Biochemist: The target is the translation initiation inhibitor YjgF from Acetobacter: MGNTVQNSADHRSGPHARVERTSGGLKISGLCAPHPEGESIAEQCRAALEAGATLLADYGYSMQDVTRVTYLVSDTRDFPSCFPTLRHVFSAISPSVTLMWVKKFSNPHVRIEFELGVEQGPA

The starting nanobody, numbered sequentially along its chain, is: QLQLVESGGGLVQAGGSLRLSCTASGSAALMGWFRQGPGKEREFVAYIITSSGITYYADSVKGRFTISRDNAKNTLYLQMNSLKSEDTAVYYCVAFRLFHGGGAVWGKGTRVTVSS

Predicted complex (target, then binder):
Amino acid sequence: MGNTVQNSADHRSGPHARVERTSGGLKISGLCAPHPEGESIAEQCRAALEAGATLLADYGYSMQDVTRVTYLVSDTRDFPSCFPTLRHVFSAISPSVTLMWVKKFSNPHVRIEFELGVEQGPA
Amino acid sequence: QLQLVESGGGLVQAGGSLRLSCTASGSAALMGWFRQGPGKEREFVAYIITSSGITYYADSVKGRFTISRDNAKNTLYLQMNSLKSEDTAVYYCVAFRLFHGGGAVWGKGTRVTVSS
């Protein structure tokens, strides 16, 4: 595992983000930009994380409560264009991070998808 | 905790060359360079996937800049040739780490000024 990125051939996305209450918190999966068509990965990243913040707030959480972030990325070339947004959103926390390169999503316009976890772990 | 220390910035005339270095205290899955010009937002310059060595460049620097890494020294380089005034910026080393405390980690930056 180390700092080796995991690879995945194809990733099947659902049409909407899915929210699960867990015994220790909350999990949001399938988190994408609502309208990815014609959007750069940086634009999609910002929109997905804004949508994520809204979903978290519905359950009484904020992005500051996030303990796990999984990045699923199909646009390997341009992924770093997201980094200024990630600095802005995540600079105050130290989540556990997984990154998966995905060849394509079911929706071919999607360039990035997130999973966010909130856990009451060692904190 | 991953530490990134940039060096090699300075004043150079247009058409000249400069090499930036970034020494990392540990490993990362991705390493690269961003820059921020006066009054501008940070923009991507180049990056390398450390395990495969595959490199990517912004269109504005393609053919003039070369990113490379010395794995033994855990050091990232940016060779900048044919410098233009629009290359004037603070250059930041960035790394993306996985697992506990992961995500993008940024250096303090090194200033490059290209004079005409």

All structures and binding outcomes discussed here are computed predictions, not measurements.

How does F99→R, in the nanobody's CDR3 loop, fare?

Structural biologist: It ranks far worse than the starting design. The binder's F99 makes a backbone-to-backbone hydrogen bond with target V97, whereas arginine only grazes target P95 and S96. Binder G101 also loses its backbone bond to target P95, and binder F34 comes away from target F83 and P84. The long, charged side chain seems to unsettle the loop's backbone pairing.

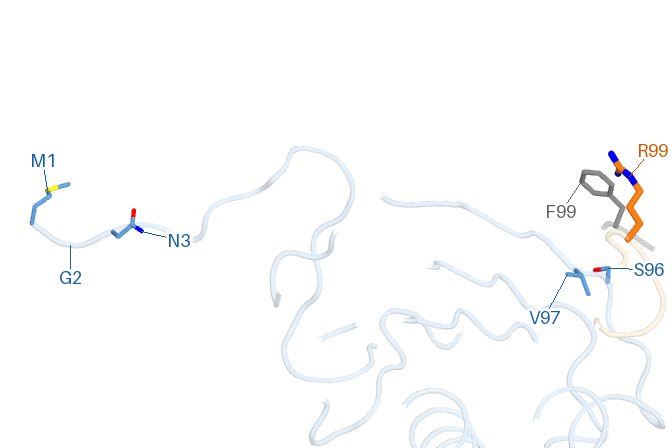
Binder F99→R, with the old side chain gray, the new one orange, and target M1, G2, N3, S96 and V97 blue. These views use one predicted model apiece and draw its polar contacts as dashes; the text counts only contacts that most of the models share.

Biochemist: What about S27→T, in CDR1?

Structural biologist: That is predicted to be tolerated, ranking about the same, so the starting design stays. Threonine keeps serine's backbone hydrogen bond to target N3 and also bonds to it through the side chain. Both residues are small and carry a hydroxyl, and the added bond brings no evident benefit.

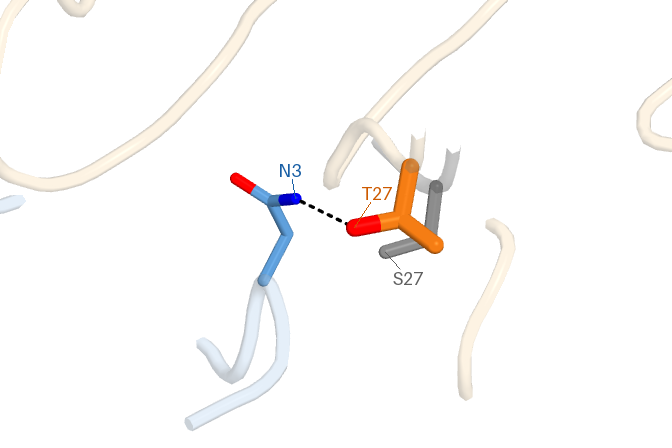
Binder S27→T beside target N3.

Biochemist: And G103→R, further along CDR3?

Structural biologist: This mutant underperforms badly in silico. Glycine only brushes target V97, while arginine lies against target S91 and hydrogen-bonds to its backbone. The pose shifts: binder H100 gains a bond to target S94, but binder F34 loses target F83 and P84. The new contacts apparently cannot make up for that hydrophobic packing.

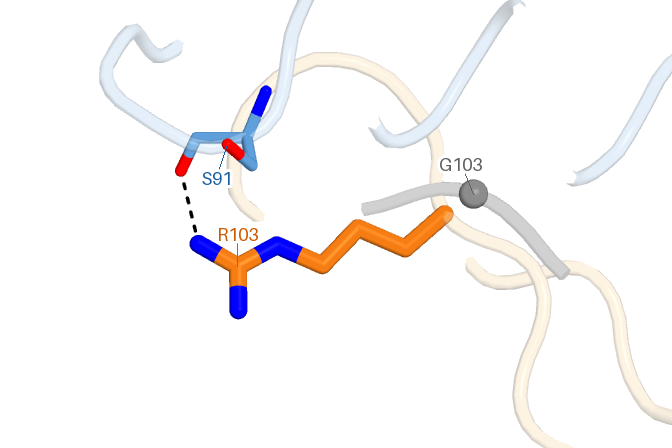
Binder G103→R near target S91, with the old binder laid onto the new pose.

Biochemist: What does F99→T do?

Structural biologist: It is predicted to be very harmful. The backbone bond to target V97 disappears, leaving threonine in faint contact with target N3, P95 and V97, although binder L98 gains packing against V97. Threonine often suits extended strands, but that preference does not preserve this pairing.

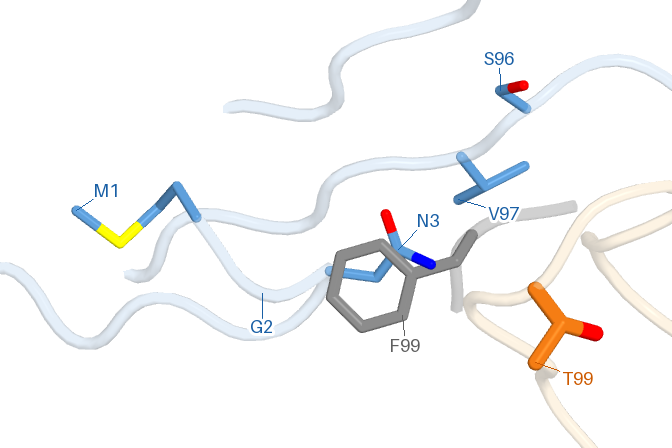
Binder F99→T with target M1, G2, N3, S96 and V97.

Biochemist: And F99→G?

Structural biologist: It ranks better and becomes the running best. Glycine keeps the backbone bond to target V97, so the phenyl ring is unnecessary for it. The contacts show no gain that explains the improvement; perhaps shedding the side chain lets the loop lie more comfortably along the target's strand.

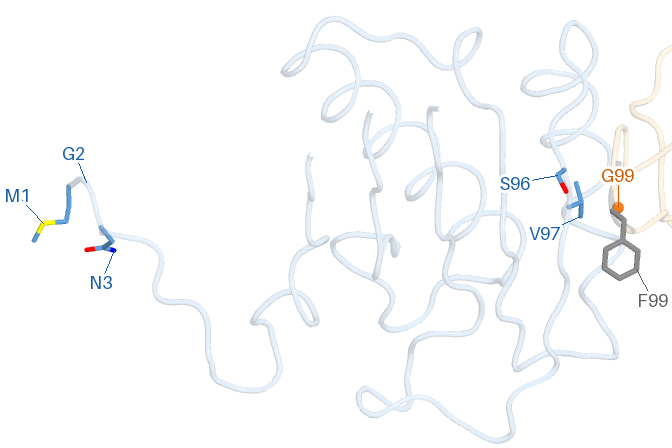
Binder F99→G with target M1, G2, N3, S96 and V97.

Biochemist: With G99 carried forward, how does G102→W in the same loop compare?

Structural biologist: It ranks far below the running best. Binder G102 pairs backbone to backbone with target P95. Tryptophan gives that up, bonding through its backbone to target Y71 and resting against target L86, R87 and F90. I infer that the original course of the loop is worth more than this extra packing.

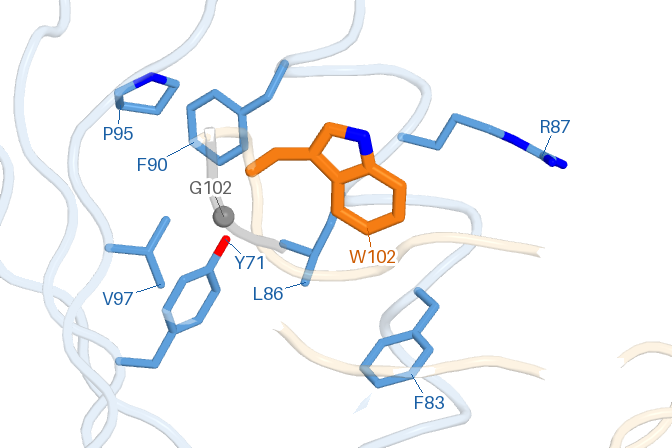
Binder G102→W among target Y71, L86, R87, F90 and P95, with the old binder laid onto the new pose.

Biochemist: What happens next door with G103→Y?

Structural biologist: The replacement is predicted to be severely damaging. Tyrosine trades a glancing contact with target V97 for packing against target R87, and binder H100 settles against target S94. These gains do not explain the drop. Since arginine also fares poorly here, the loop may need glycine's small size or backbone freedom.

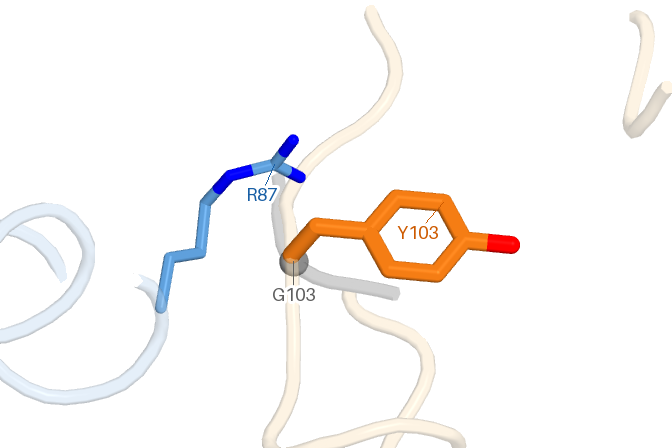
Binder G103→Y near target R87, with the old binder laid onto the new pose.

Biochemist: How about A104→S, toward the end of CDR3?

Structural biologist: This one is predicted to be advantageous and joins G99 in the running best. Serine sits against target F83, as alanine does. The gains appear elsewhere, at target N3, which picks up a hydrogen bond from binder S27, packing from binder A29 and a backbone bond from binder L98. The benefit may therefore be indirect, through a subtle change in how the loops sit.

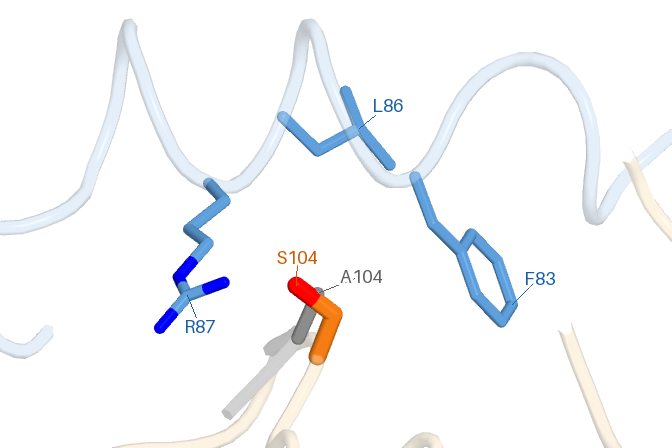
Binder A104→S with target F83, L86 and R87.

Biochemist: On that G99/S104 background, what does A28→H in CDR1 do?

Structural biologist: It underperforms by a wide margin in silico. Alanine lies just within reach of target N3, while histidine finds no stable partner. Binder S27 and A29 lose their hold on N3, and binder F34 loses target P84, though binder L30 gains target F83. A residue with little contact of its own may still matter by positioning its neighbours.

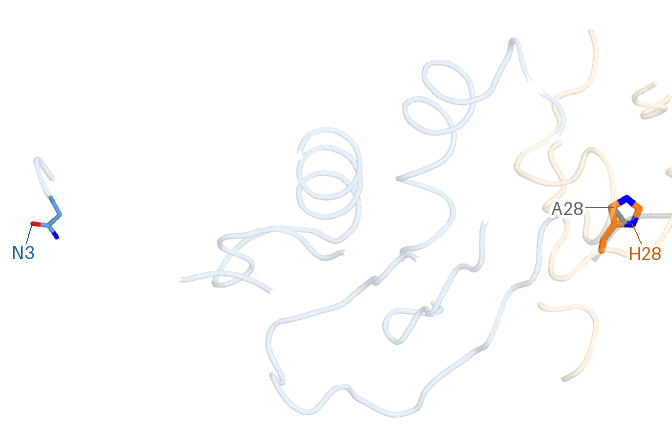
Binder A28→H near target N3.

Biochemist: Back in CDR3, what about G99→L?

Structural biologist: Leucine ranks far worse. It only skims target P95, S96 and V97, the backbone bond to V97 is gone, and the network around target N3 comes apart. Size alone cannot be the reason, since phenylalanine keeps that bond. What arginine, threonine and leucine share is the loss of backbone pairing, which is the likelier cause.

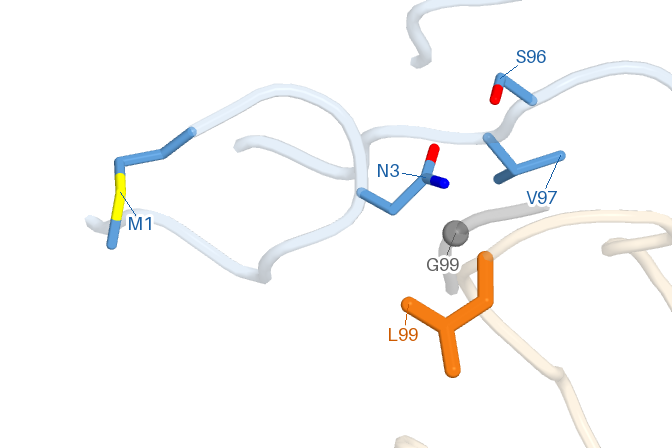
Binder G99→L with target M1, N3, S96 and V97.

Biochemist: And Y47→V, in the framework just before CDR2?

Structural biologist: It is predicted to be highly damaging. Tyrosine hydrogen-bonds to the backbone of target T76 and lays its ring against target P80, on a helical stretch. The mutant cannot be placed reliably on the target, so I cannot describe its contacts. Valine lacks the reach, ring and hydroxyl that presumably make tyrosine fit.

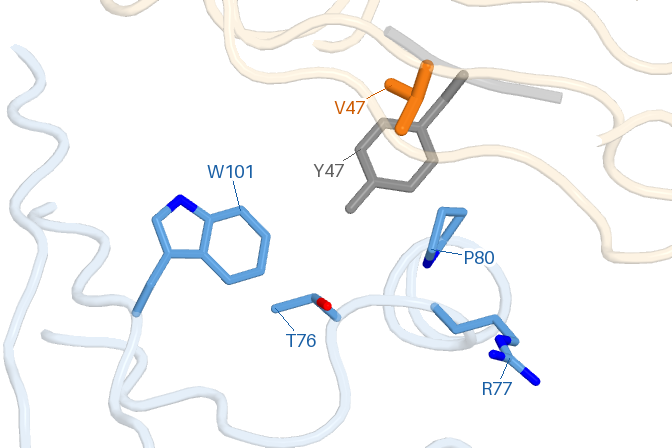
Binder Y47→V with target T76, R77, P80 and W101.

Biochemist: How does F96→I, near the start of CDR3, rank?

Structural biologist: Far worse than the running best. Phenylalanine spans a hydrophobic patch made of target Y71, F79, F83, V97 and L99, of which isoleucine retains only F83. Binder S104 gains a bond to that residue's backbone, but binder Y57 loses its bond to target R77. A shorter, branched side chain seems unable to cover the same surface.

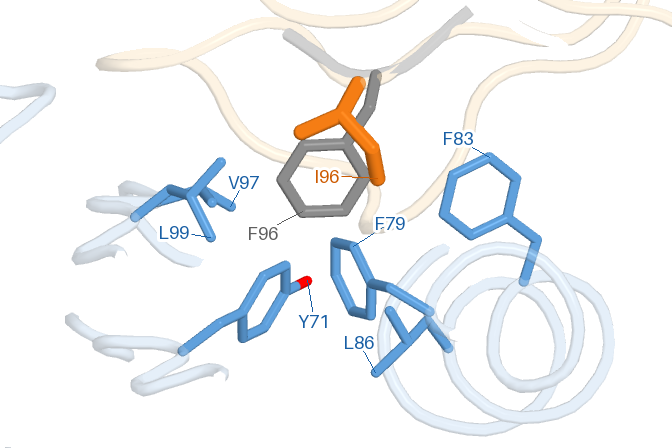
Binder F96→I among target Y71, F79, F83, V97 and L99.

Biochemist: What is the result for L98→R, in the same loop?

Structural biologist: The mutant underperforms heavily in silico. Leucine nestles against target N3, V5 and L99, with a backbone bond to N3. Arginine makes only marginal contact with target V97 and L99, and binder G101 loses its pairing with target P95. A charged group probably suits this largely nonpolar spot poorly.

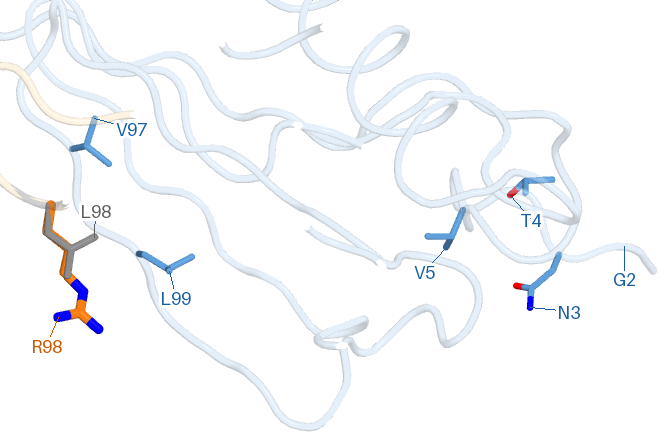
Binder L98→R with target N3, V5, V97 and L99.

Biochemist: And an aromatic residue there, L98→Y?

Structural biologist: That is also predicted to be very harmful. Tyrosine still meets target L99 but gives up target N3 and V5, including the backbone bond. Binder S27 and A29 let go of N3 too, and binder L30 loses target F79. The rigid ring may be the wrong shape for the space leucine fills.

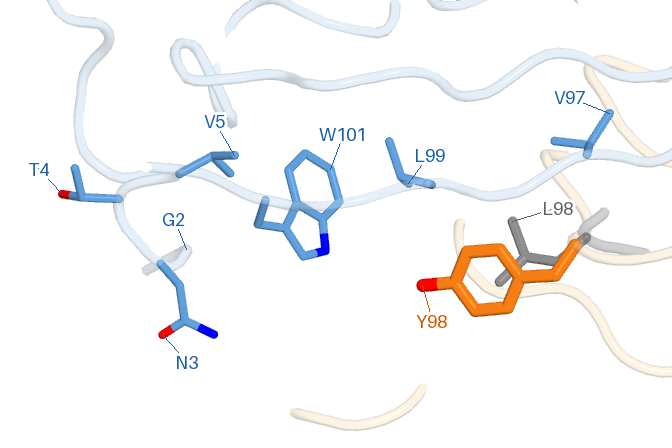
Binder L98→Y with target N3, V5, V97, L99 and W101.

Biochemist: What does A28→L do in CDR1?

Structural biologist: It ranks worse, though the drop is smaller than with histidine. Alanine's light contact with target N3 vanishes, and leucine makes no lasting contact instead. Again binder S27 and A29 lose N3 and binder F34 loses target P84, while binder L30 gains target F83. The shared pattern suggests that bulk here disturbs the loop, whether polar or not.

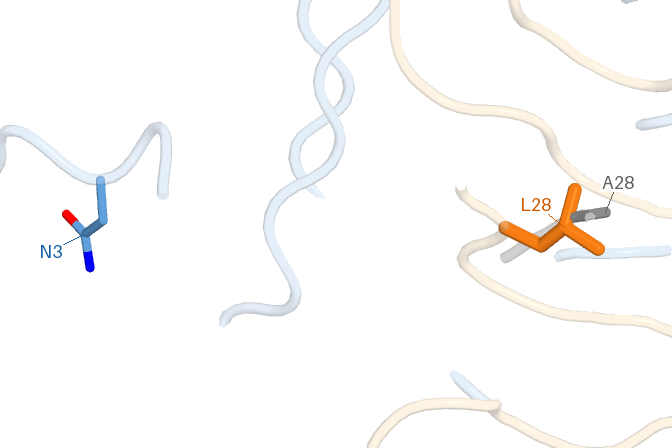
Binder A28→L near target N3.

Biochemist: How about nearby L30→W?

Structural biologist: Tryptophan is predicted to be strongly damaging. Leucine lies against target F79 and W101; the larger ring keeps W101 but exchanges F79 for target L99. Binder I49 loses its own contact with target W101, and binder S27 and A29 part from target N3. The added volume may push neighbouring residues out of place.

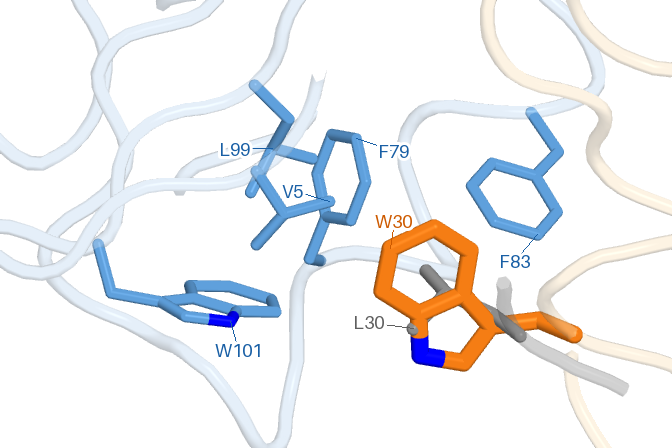
Binder L30→W among target V5, F79, F83, L99 and W101.

Biochemist: What happens with F96→L in CDR3?

Structural biologist: It ranks far worse. Leucine keeps target Y71, F79 and F83, more of the patch than isoleucine does, but misses V97 and L99 on the target's strand. Contacts with target N3 and P84 are lost elsewhere too. Both replacements suggest that hydrophobicity is not enough, and that phenylalanine's ring is what bridges the helix and this strand.

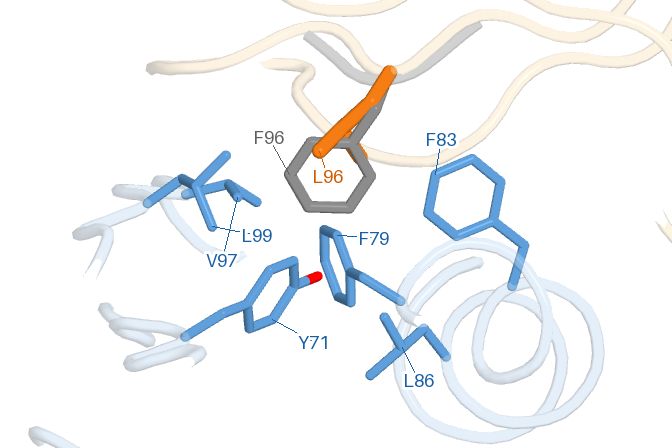
Binder F96→L among target Y71, F79, F83, V97 and L99.

Biochemist: And L98→D?

Structural biologist: It underperforms sharply in silico. Leucine's packing and its backbone bond to target N3 give way to weak contact with target V97, T98 and L99, and binder G102 loses its pairing with target P95. With either charge or an aromatic ring faring poorly, this position appears to need both leucine's nonpolar character and its shape.

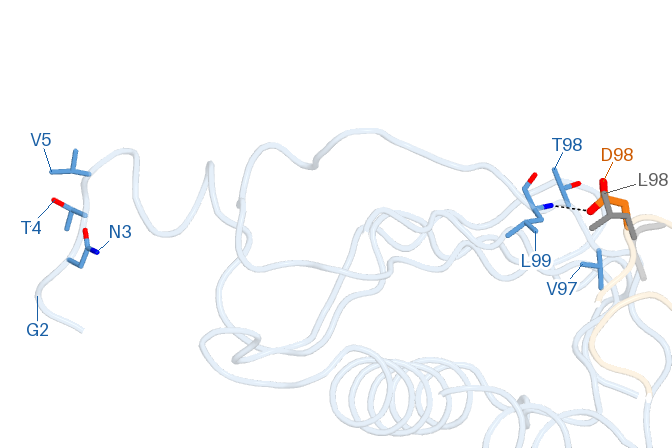
Binder L98→D with target N3, V5, V97, T98 and L99.

Biochemist: Which design is best overall?

Structural biologist: The one carrying F99→G/A104→S. It ranks better than the start, and its interface is predicted with confidence. Its sequence is: QLQLVESGGGLVQAGGSLRLSCTASGSAALMGWFRQGPGKEREFVAYIITSSGITYYADSVKGRFTISRDNAKNTLYLQMNSLKSEDTAVYYCVAFRLGHGGGSVWGKGTRVTVSS

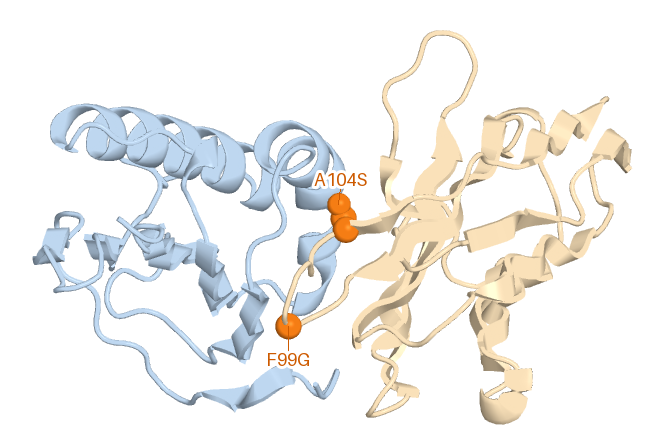
The whole final complex, with the target pale blue, the binder pale orange and the side chains changed by F99→G/A104→S as orange spheres.

Biochemist: So what does this target want from a binder?

Structural biologist: The predictions favor closely fitted hydrophobic side chains: binder F96 across target Y71, F79, F83, V97 and L99, binder L98 against target N3, V5 and L99, and binder L30 against target F79 and W101. They also favor tyrosine at binder position 47, offering a ring to target P80 and a hydroxyl to the backbone of target T76. Binder F34, F44 and W106 cover the helical surface, and binder D59 forms a salt bridge with target R77, though no mutant tests those positions.

In CDR3, the predictions favor backbone pairing, with binder G99 bonded to target V97 and binder G101 and G102 to target P95. Small residues do best at binder positions 28, 103 and 104, namely alanine, glycine and serine, while serine or threonine serves at 27 beside target N3.

The changes to avoid in the binder are added bulk at 28, 30, 102 or 103, smaller aliphatic residues at 47 or 96, charge or tyrosine at 98, and anything at 99 that breaks the backbone bond. In these models, new contacts from a larger side chain do not repay disturbing the existing fit.